Designing a nanobody against a Saccharibacteria nucleotidyltransferase family protein

A lysine on one of the target's helices offers a binder two kinds of contact: a charged tip to pair with and a hydrocarbon stem to rest against. The target is a nucleotidyltransferase family protein from Candidatus Saccharibacteria, possibly a single domain of it.

Target sequence: MENREVLEVLKDFGRVYIVGSFAVYKALCIDSVQNNDIDIVVETNIAVSKIRKRLEDLGGTFVENNNHKGFRINYHGQLFDIWRIKDTDAIFEQGFERKYRNITDLISSFGFNLYQVCICVEDGMILATPEFHKYSRTQQLELINHNLSNPEYMIDKALKINKNVVAKK

Starting nanobody: QVQLQESGGGLVQAGGSLRLSCAASAAISGFLSMGWYRQAPGKERAAAAAAYRSGSTYAADSVKGRFTISRDNAKNTVYLQMNSLKPEDTAVYYCAADSLYDPNLIYWGQGTQVTVSS

Modelled complex:
């Protein structure tokens, strides 16, 4: 299983979490569509370049740098988008402390309630905010943090995922 | 590699109960979740209930309070207790084991028919 090889290697660097649409679909029991990118965050102080080199040594092919000072890599046809938790820019301004250090801060920083969930790779635990739980119960897409870096793209993506969730309700 | 075998389906009158069982050919502790999806005629297959490895459960709104999922790790078996059944619950019920490691890898059973008569 190719994804297992990547995830097991990443554990050498720290705690590993899956975020994004993969985490959303798994948490809501939506049988996912093909070709999902897998978004992975690592709780580590180890340099991104060392993480990348280790995956390239495993057989991954670098694709591009991502917007979180991490990278996108292809491993046996699966795209992985990988970055460190501490490199995630704070989306929260006004009334919040900047919080870069742990997974709870990270998922709370996501714009839409729909995305405020992750899976811990070590134990399979699903961690989510109260806002995600409200989304799970109501299917009402709400923008929690308004400072989106690419609003049109992020809104369109969230609406597509919401459509898939509602169709499977 | 993993085989899932459903049992316990059948015909039942509205208001009745059924208990579905799903036996796995391998240890169930390695999956993110195990549970039940259902597909009614003319509809997409959708999750009815699931038990996560962490102990959390999922249930669709249409079955909350009526369906209870449980697991027996020693027997590698997941159970769905279905109470207060309605004609709308008529569907093929599929056991599913959902992978932690692969977004596209879900193991499916062959399905068991549940028919609820009015």
């Amino acid at each position: 299983m190719e994804n297992r090889e990547v995830l097991e290697v990443l554990k050498d660097f720290g705690r590993v979490y899956i975020v994004g649409s993969f985490a959303v679909y798994k948490a809501l029991c939506i049988d996912s569509v093909q070709n999902n990118d897998i978004d992975i965050v690592v709780e580590t102080n180890i340099a991104v370049s060392k993480i990348r080199k280790r995956l390239e040594d495993l057989g991954g092919t670098f694709v591009e740098n991502n917007n979180h000072k991490g990278f996108r890599i292809n491993y046996h046809g699966q795209l992985f988008d990988i970055w460190r938790i501490k490199d995630t820019d704070a989306i929260f301004e006004q009334g919040f402390e900047r919080k870069y250090r742990n997974i709870t801060d990270l998922i709370s920083s996501f714009g839409f309630n729909l995305y405020q969930v992750c899976i811990c790779v070590e134990d399979g635990m699903i961690l989510a905010t109260p806002e995600f739980h409200k989304y799970s119960r109501t299917q009402q897409l709400e923008l929690i943090n308004h400072n989106l870096s690419n609003p049109e793209y992020m809104i369109d993506k969230a609406l597509k995922i919401n459509k898939n969730v509602v169709a499977k309700k | 590699q993993v085989q899932l075998q459903e049992s316990g389906g059948g015909l039942v009158q509205a208001g009745g109960s059924l208990r579905l069982s799903c036996a796995a050919s391998a240890a169930i502790s390695g999956f993110l979740s195990m549970g039940w999806y259902r597909q009614a005629p003319g509809k997409e297959r959708a999750a009815a209930a699931a038990a996560y490895r962490s102990g959390s459960t999922y249930a669709a709104d249409s079955v909350k309070g009526r369906f209870t999922i449980s697991r027996d790790n020693a027997k590698n078996t997941v159970y769905l207790q279905m109470n207060s059944l309605k004609p709308e619950d008529t569907a093929v019920y599929y056991c599913a084991a959902d992978s932690l490691y692969d977004p596209n890898l879900i193991y499916w059973g062959q399905g068991t028919q549940v028919t609820v008569s009015s």

Numbering runs sequentially along each chain and follows no antibody convention. That lysine, Lys26, starts out salt-bridged to the nanobody's Asp98. All structures, and all verdicts on whether binding improves, worsens or holds, are computed rather than measured. Each variant is built on the best design so far and compared with it.

1. Q: The nanobody's Asn104, in CDR3, only grazes the target's Val33, Gln34 and Asn35. What does Asn104Phe do?

A: The variant is a poorer predicted binder and is dropped. It has no reliable docking position, perhaps because this edge of the interface cannot accommodate a bulky ring.

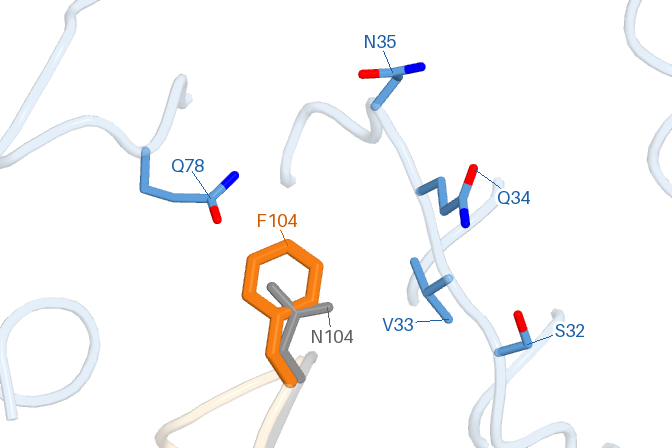
Asn104Phe near the target's Val33, Gln34 and Asn35, with the old side chain gray, the new one orange and target residues blue. In every panel, a dashed line is a polar contact in that particular model; the description keeps to bonds found in a majority of the models.

2. Q: Tyr52, in CDR2, hydrogen-bonds to the target backbone at Lys26 and Ala27 and rests on Ile126. How does Tyr52Phe fare?

A: It comes out ahead in the prediction and is kept. Phenylalanine gives up the hydrogen bonds but lies against the target's Ala27, Cys29 and Ile126. This largely nonpolar patch seems to value the ring more than the hydroxyl.

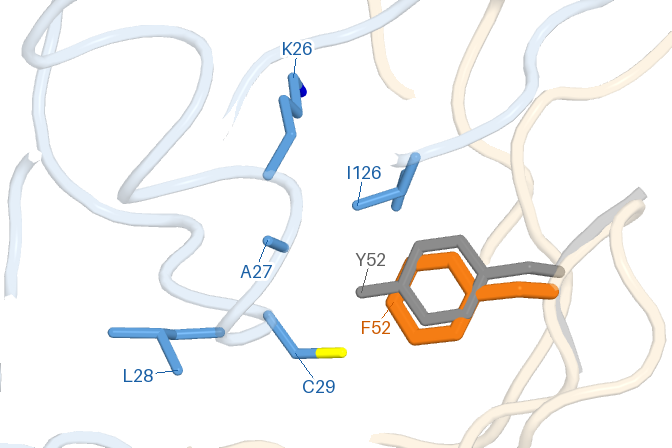
Tyr52Phe with the target's Lys26, Ala27, Cys29 and Ile126.

3. Q: Asn104 now brushes the target's Gln34, Asn35 and Gln78. What follows from Asn104Gly?

A: This is a better predicted binder, and the glycine is carried forward. It makes only a glancing contact with the target's Lys26, so contacts do not explain the gain. Removing the side chain may let CDR3 bend more comfortably.

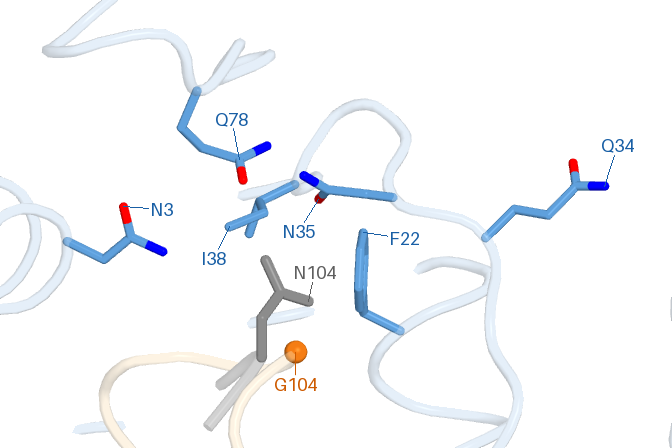
Asn104Gly with the target's Gln34, Asn35 and Gln78.

4. Q: Tyr101, in CDR3, lies against Arg4 and Leu7 on the target's first helix. What is the effect of Tyr101Asn?

A: The variant falls far behind in the prediction, and tyrosine stays. No dependable complex emerges. A short amide probably cannot cover the arginine's stem and the leucine as a broad ring does.

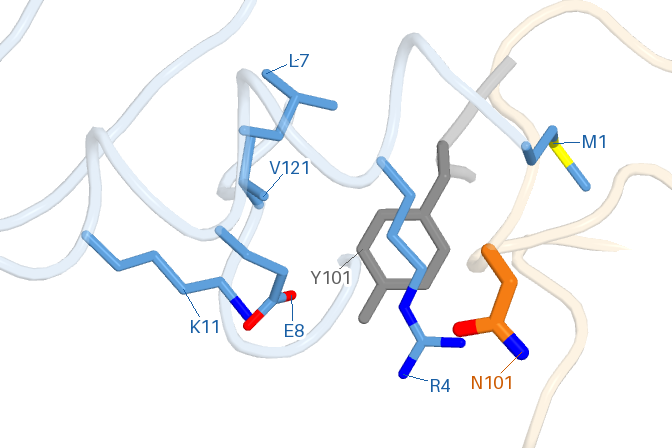
Tyr101Asn overlaid on the earlier pose, with the target's Arg4 and Leu7.

5. Q: Leu32, in CDR1, nestles against the target's Lys26, Ile119 and Gly124. How does Leu32Glu compare?

A: It is a much poorer predicted binder and is discarded. Its placement is uncertain. Although the lysine might attract a glutamate, burying a charge beside Ile119 likely costs more than it returns.

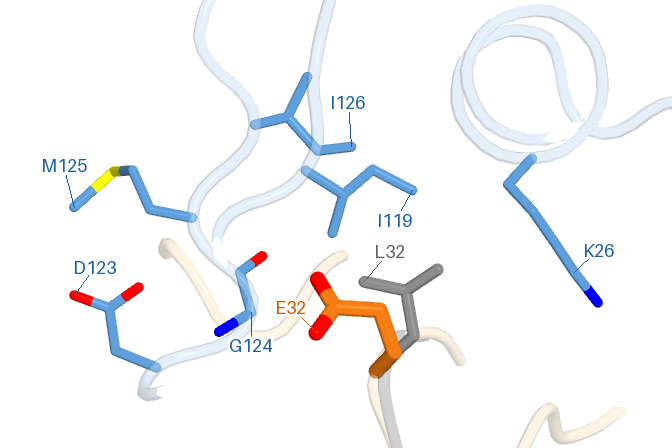
Leu32Glu overlaid on the earlier pose, with the target's Lys26, Ile119 and Gly124.

6. Q: Tyr107, in CDR3, has no consistent contact with the target. What happens with Tyr107Ile?

A: The prediction puts it far behind, so it is set aside. Isoleucine makes no lasting contact either, yet the nanobody shifts and its Tyr37 stops packing against the target's Cys29. The tyrosine may support the shape of CDR3.

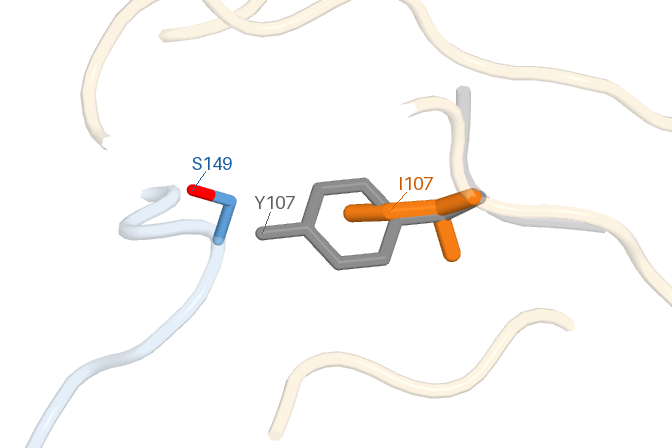
Tyr107Ile near the target's Ser149, with the old binder overlaid on the new pose.

7. Q: Tyr58, in CDR2, rests on the target's Cys29 and hydrogen-bonds to Lys169. Where does Tyr58Asp land?

A: It lands far behind in the prediction and is not kept. The model finds no convincing binding arrangement. Aspartate could in principle pair with the lysine, but it is probably too short and polar to replace a ring over Cys29.

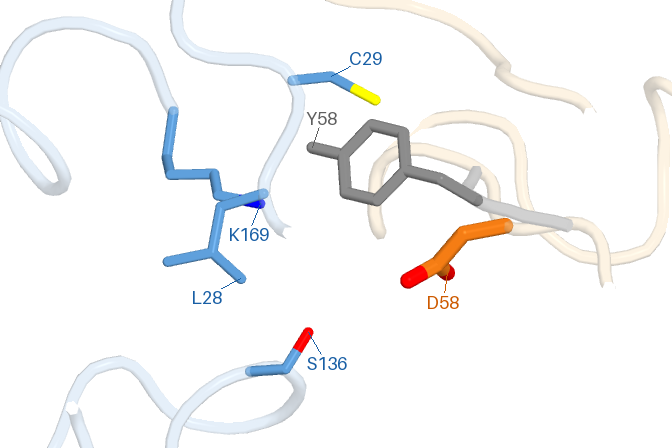
Tyr58Asp overlaid on the earlier pose, with the target's Cys29 and Lys169.

8. Q: Leu100, in CDR3, touches the target's Ile119 and Val121. What comes of Leu100Phe?

A: A much poorer predicted binder results, and leucine remains. The ring reaches the target's Leu7, Ile18, Phe22 and Val121, but the nanobody's Leu32 loses Gly124 and its Tyr37 loses packing on Cys29. The extra bulk may wedge neighbouring contacts apart.

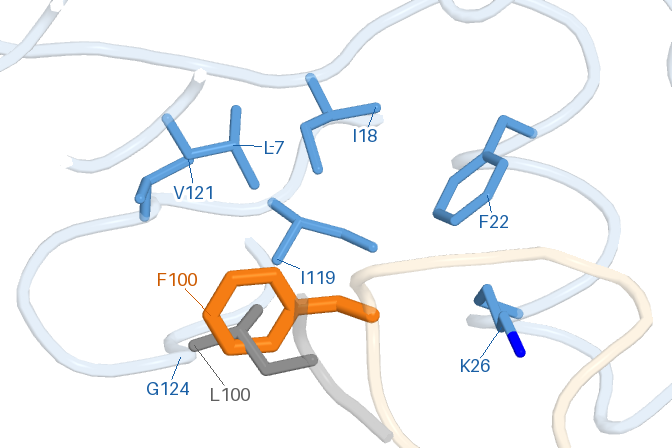
Leu100Phe with the target's Leu7, Ile18, Phe22, Ile119 and Val121.

9. Q: Leu32 still sits against the target's Lys26, Ile119 and Gly124. What does Leu32Phe do?

A: The variant comes out ahead in the prediction and becomes the best design so far. Phenylalanine keeps those partners and adds Ile126, while the nanobody's Asp102 gains a hydrogen bond and packing with the target's Asn3. A larger nonpolar side chain appears to fill this spot more completely.

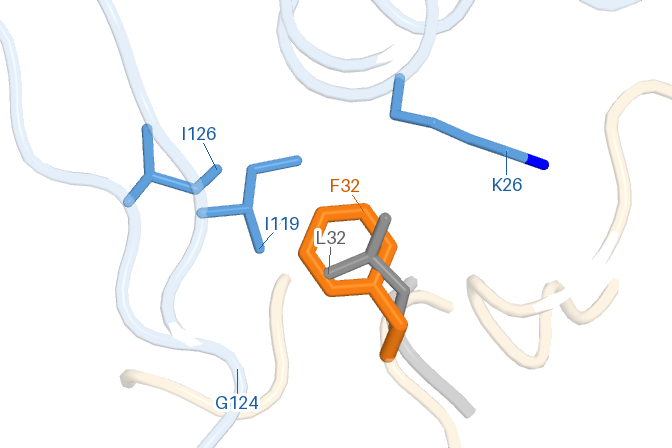
Leu32Phe with the target's Lys26, Ile119, Gly124 and Ile126.

10. Q: With Phe32 in place, Leu100 contacts the target's Ile18, Lys26 and Ile119. How does Leu100Phe fare in this setting?

A: It is a poorer predicted binder, by a smaller margin than before, and is dropped. The ring meets the target's Ile18, Phe22, Ile119 and Val121 but leaves Lys26, and the nanobody's Asp102 no longer packs against Asn3. In both settings, its bulk seems to disturb the fit nearby.

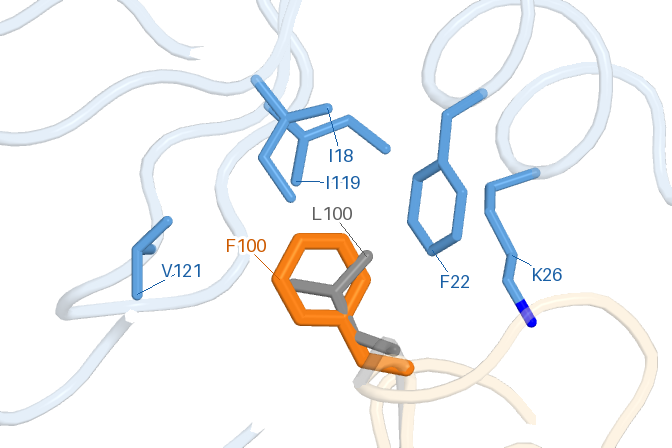
Leu100Phe with the target's Ile18, Phe22, Lys26, Ile119 and Val121.

11. Q: Phe52 lies on the target's Cys29 and Ile126. What is the effect of Phe52Pro?

A: The variant comes out far behind in the prediction, so Phe52 stays. Its docking is unreliable. Proline removes the aromatic surface that tyrosine and phenylalanine share, and it may also distort the CDR2 backbone.

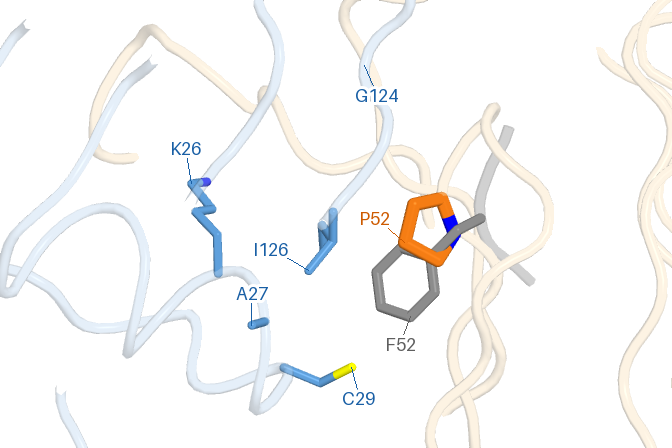
Phe52Pro with the target's Ala27, Cys29 and Ile126.

12. Q: Phe32 covers the target's Lys26, Ile119, Gly124 and Ile126. How does Phe32His compare?

A: Histidine gives a much poorer predicted binder and is discarded. No well-defined complex forms in the model. Taken with the leucine and glutamate results, this suggests that nonpolar character matters more here than simply having a ring.

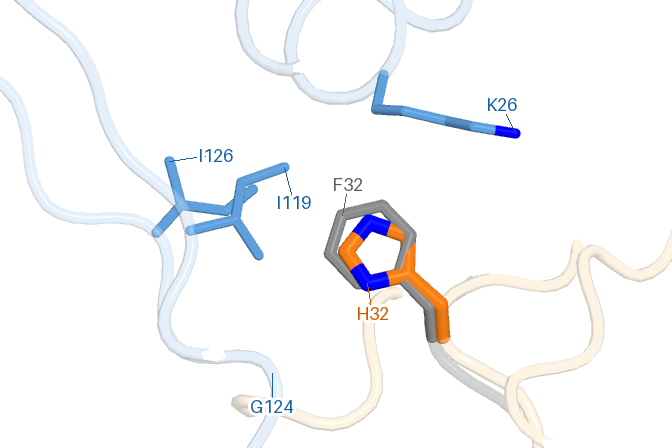
Phe32His overlaid on the earlier pose, with the target's Lys26, Ile119, Gly124 and Ile126.

13. Q: Tyr101 rests on the target's Arg4 and Leu7, and its backbone hydrogen-bonds to Asn3. What follows from Tyr101Arg?

A: The prediction places it far behind, and it is not kept. The nanobody's position is uncertain. Arginine lacks the aromatic ring and may also be repelled by the target's Arg4.

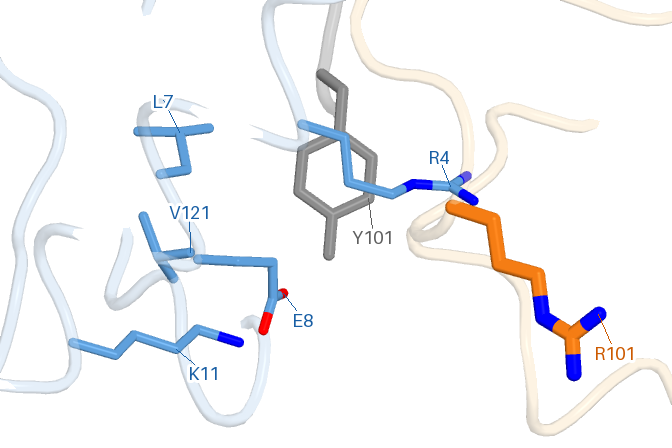
Tyr101Arg overlaid on the earlier pose, with the target's Arg4, Leu7 and Glu8.

14. Q: With Tyr101 making the same contacts to the target's Asn3, Arg4 and Leu7, what does Tyr101Asp do?

A: This too is a much poorer predicted binder and is set aside. Aspartate touches only Arg4, without a salt bridge. The nanobody's Asp102 lets go of Asn3, and its Phe32 loses Gly124. Opposite charge apparently cannot make up for the missing ring.

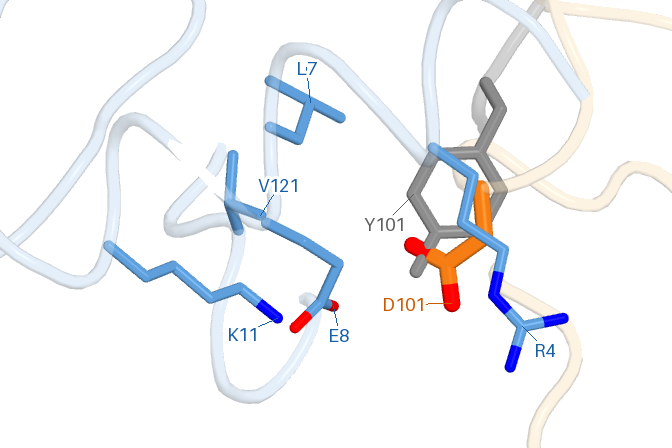
Tyr101Asp with the target's Arg4, Leu7 and Glu8.

15. Q: Ser54, in CDR2, touches the target's Met125. What happens with Ser54Leu?

A: It comes out about level in the prediction, and serine is retained. Leucine keeps Met125 and adds Asp123. Elsewhere, the nanobody's Leu105 replaces Ile106 against the target's Asp31, and Asp102 stops packing on Asn3. The gains and losses may simply cancel.

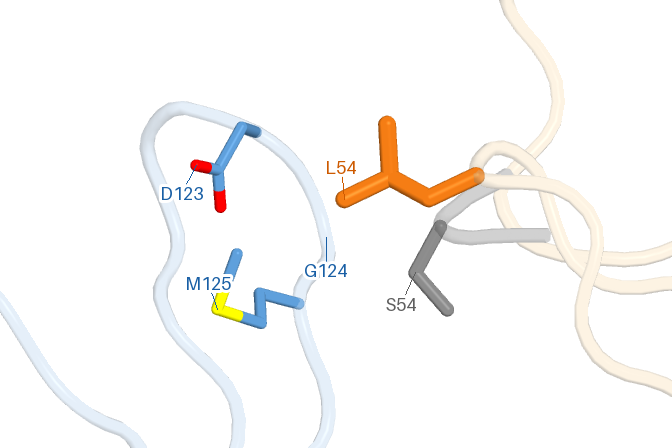
Ser54Leu with the target's Asp123, Gly124 and Met125.

16. Q: Tyr101 still spans the target's Arg4 and Leu7, with its backbone bonded to Asn3. How does Tyr101Met fare?

A: It is a much poorer predicted binder, so tyrosine stays. No trustworthy arrangement is found. Since a flexible nonpolar chain falls short, as the polar and charged ones do, tyrosine's broad, flat shape is probably what this helix needs.

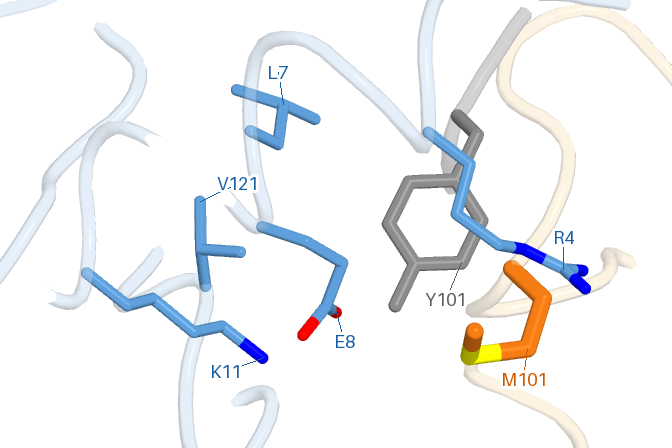
Tyr101Met overlaid on the earlier pose, with the target's Arg4 and Leu7.

The best design overall is Leu32Phe/Tyr52Phe/Asn104Gly, a far better predicted binder than the starting nanobody, with a confidently modelled interface.

Final nanobody: QVQLQESGGGLVQAGGSLRLSCAASAAISGFFSMGWYRQAPGKERAAAAAAFRSGSTYAADSVKGRFTISRDNAKNTVYLQMNSLKPEDTAVYYCAADSLYDPGLIYWGQGTQVTVSS

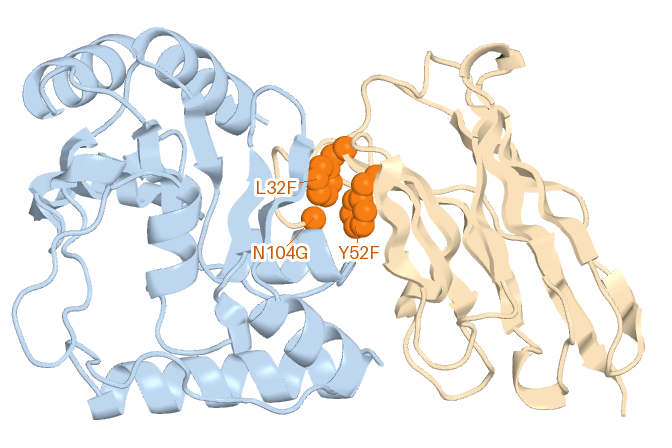
The whole final complex, with the target pale blue, the nanobody pale orange and side chains that differ from the start as orange spheres.

For this target, the predictions favor nonpolar side chains sized to each spot. On the nanobody, that means phenylalanine at 32 over the target's Lys26, Ile119 and Ile126, phenylalanine at 52 over Cys29 and Ile126, and the smaller leucine at 100 beside Ile18 and Ile119. They favor tyrosine at 101 against the target's Arg4 and Leu7, and at 58 against Cys29. Glycine is preferred at 104, while 54 accepts serine or leucine.

Salt bridges join the nanobody's Asp98, Arg45 and Glu44 to the target's Lys26, Asp31 and Lys168, respectively, though no variant tests their worth. The predictions argue against polar side chains at 32, proline at 52, phenylalanine at 100 or 104, and trading the rings at 58 or 101 for a charge. They also favor keeping the nanobody's Tyr107, even though it has no consistent contact with the target.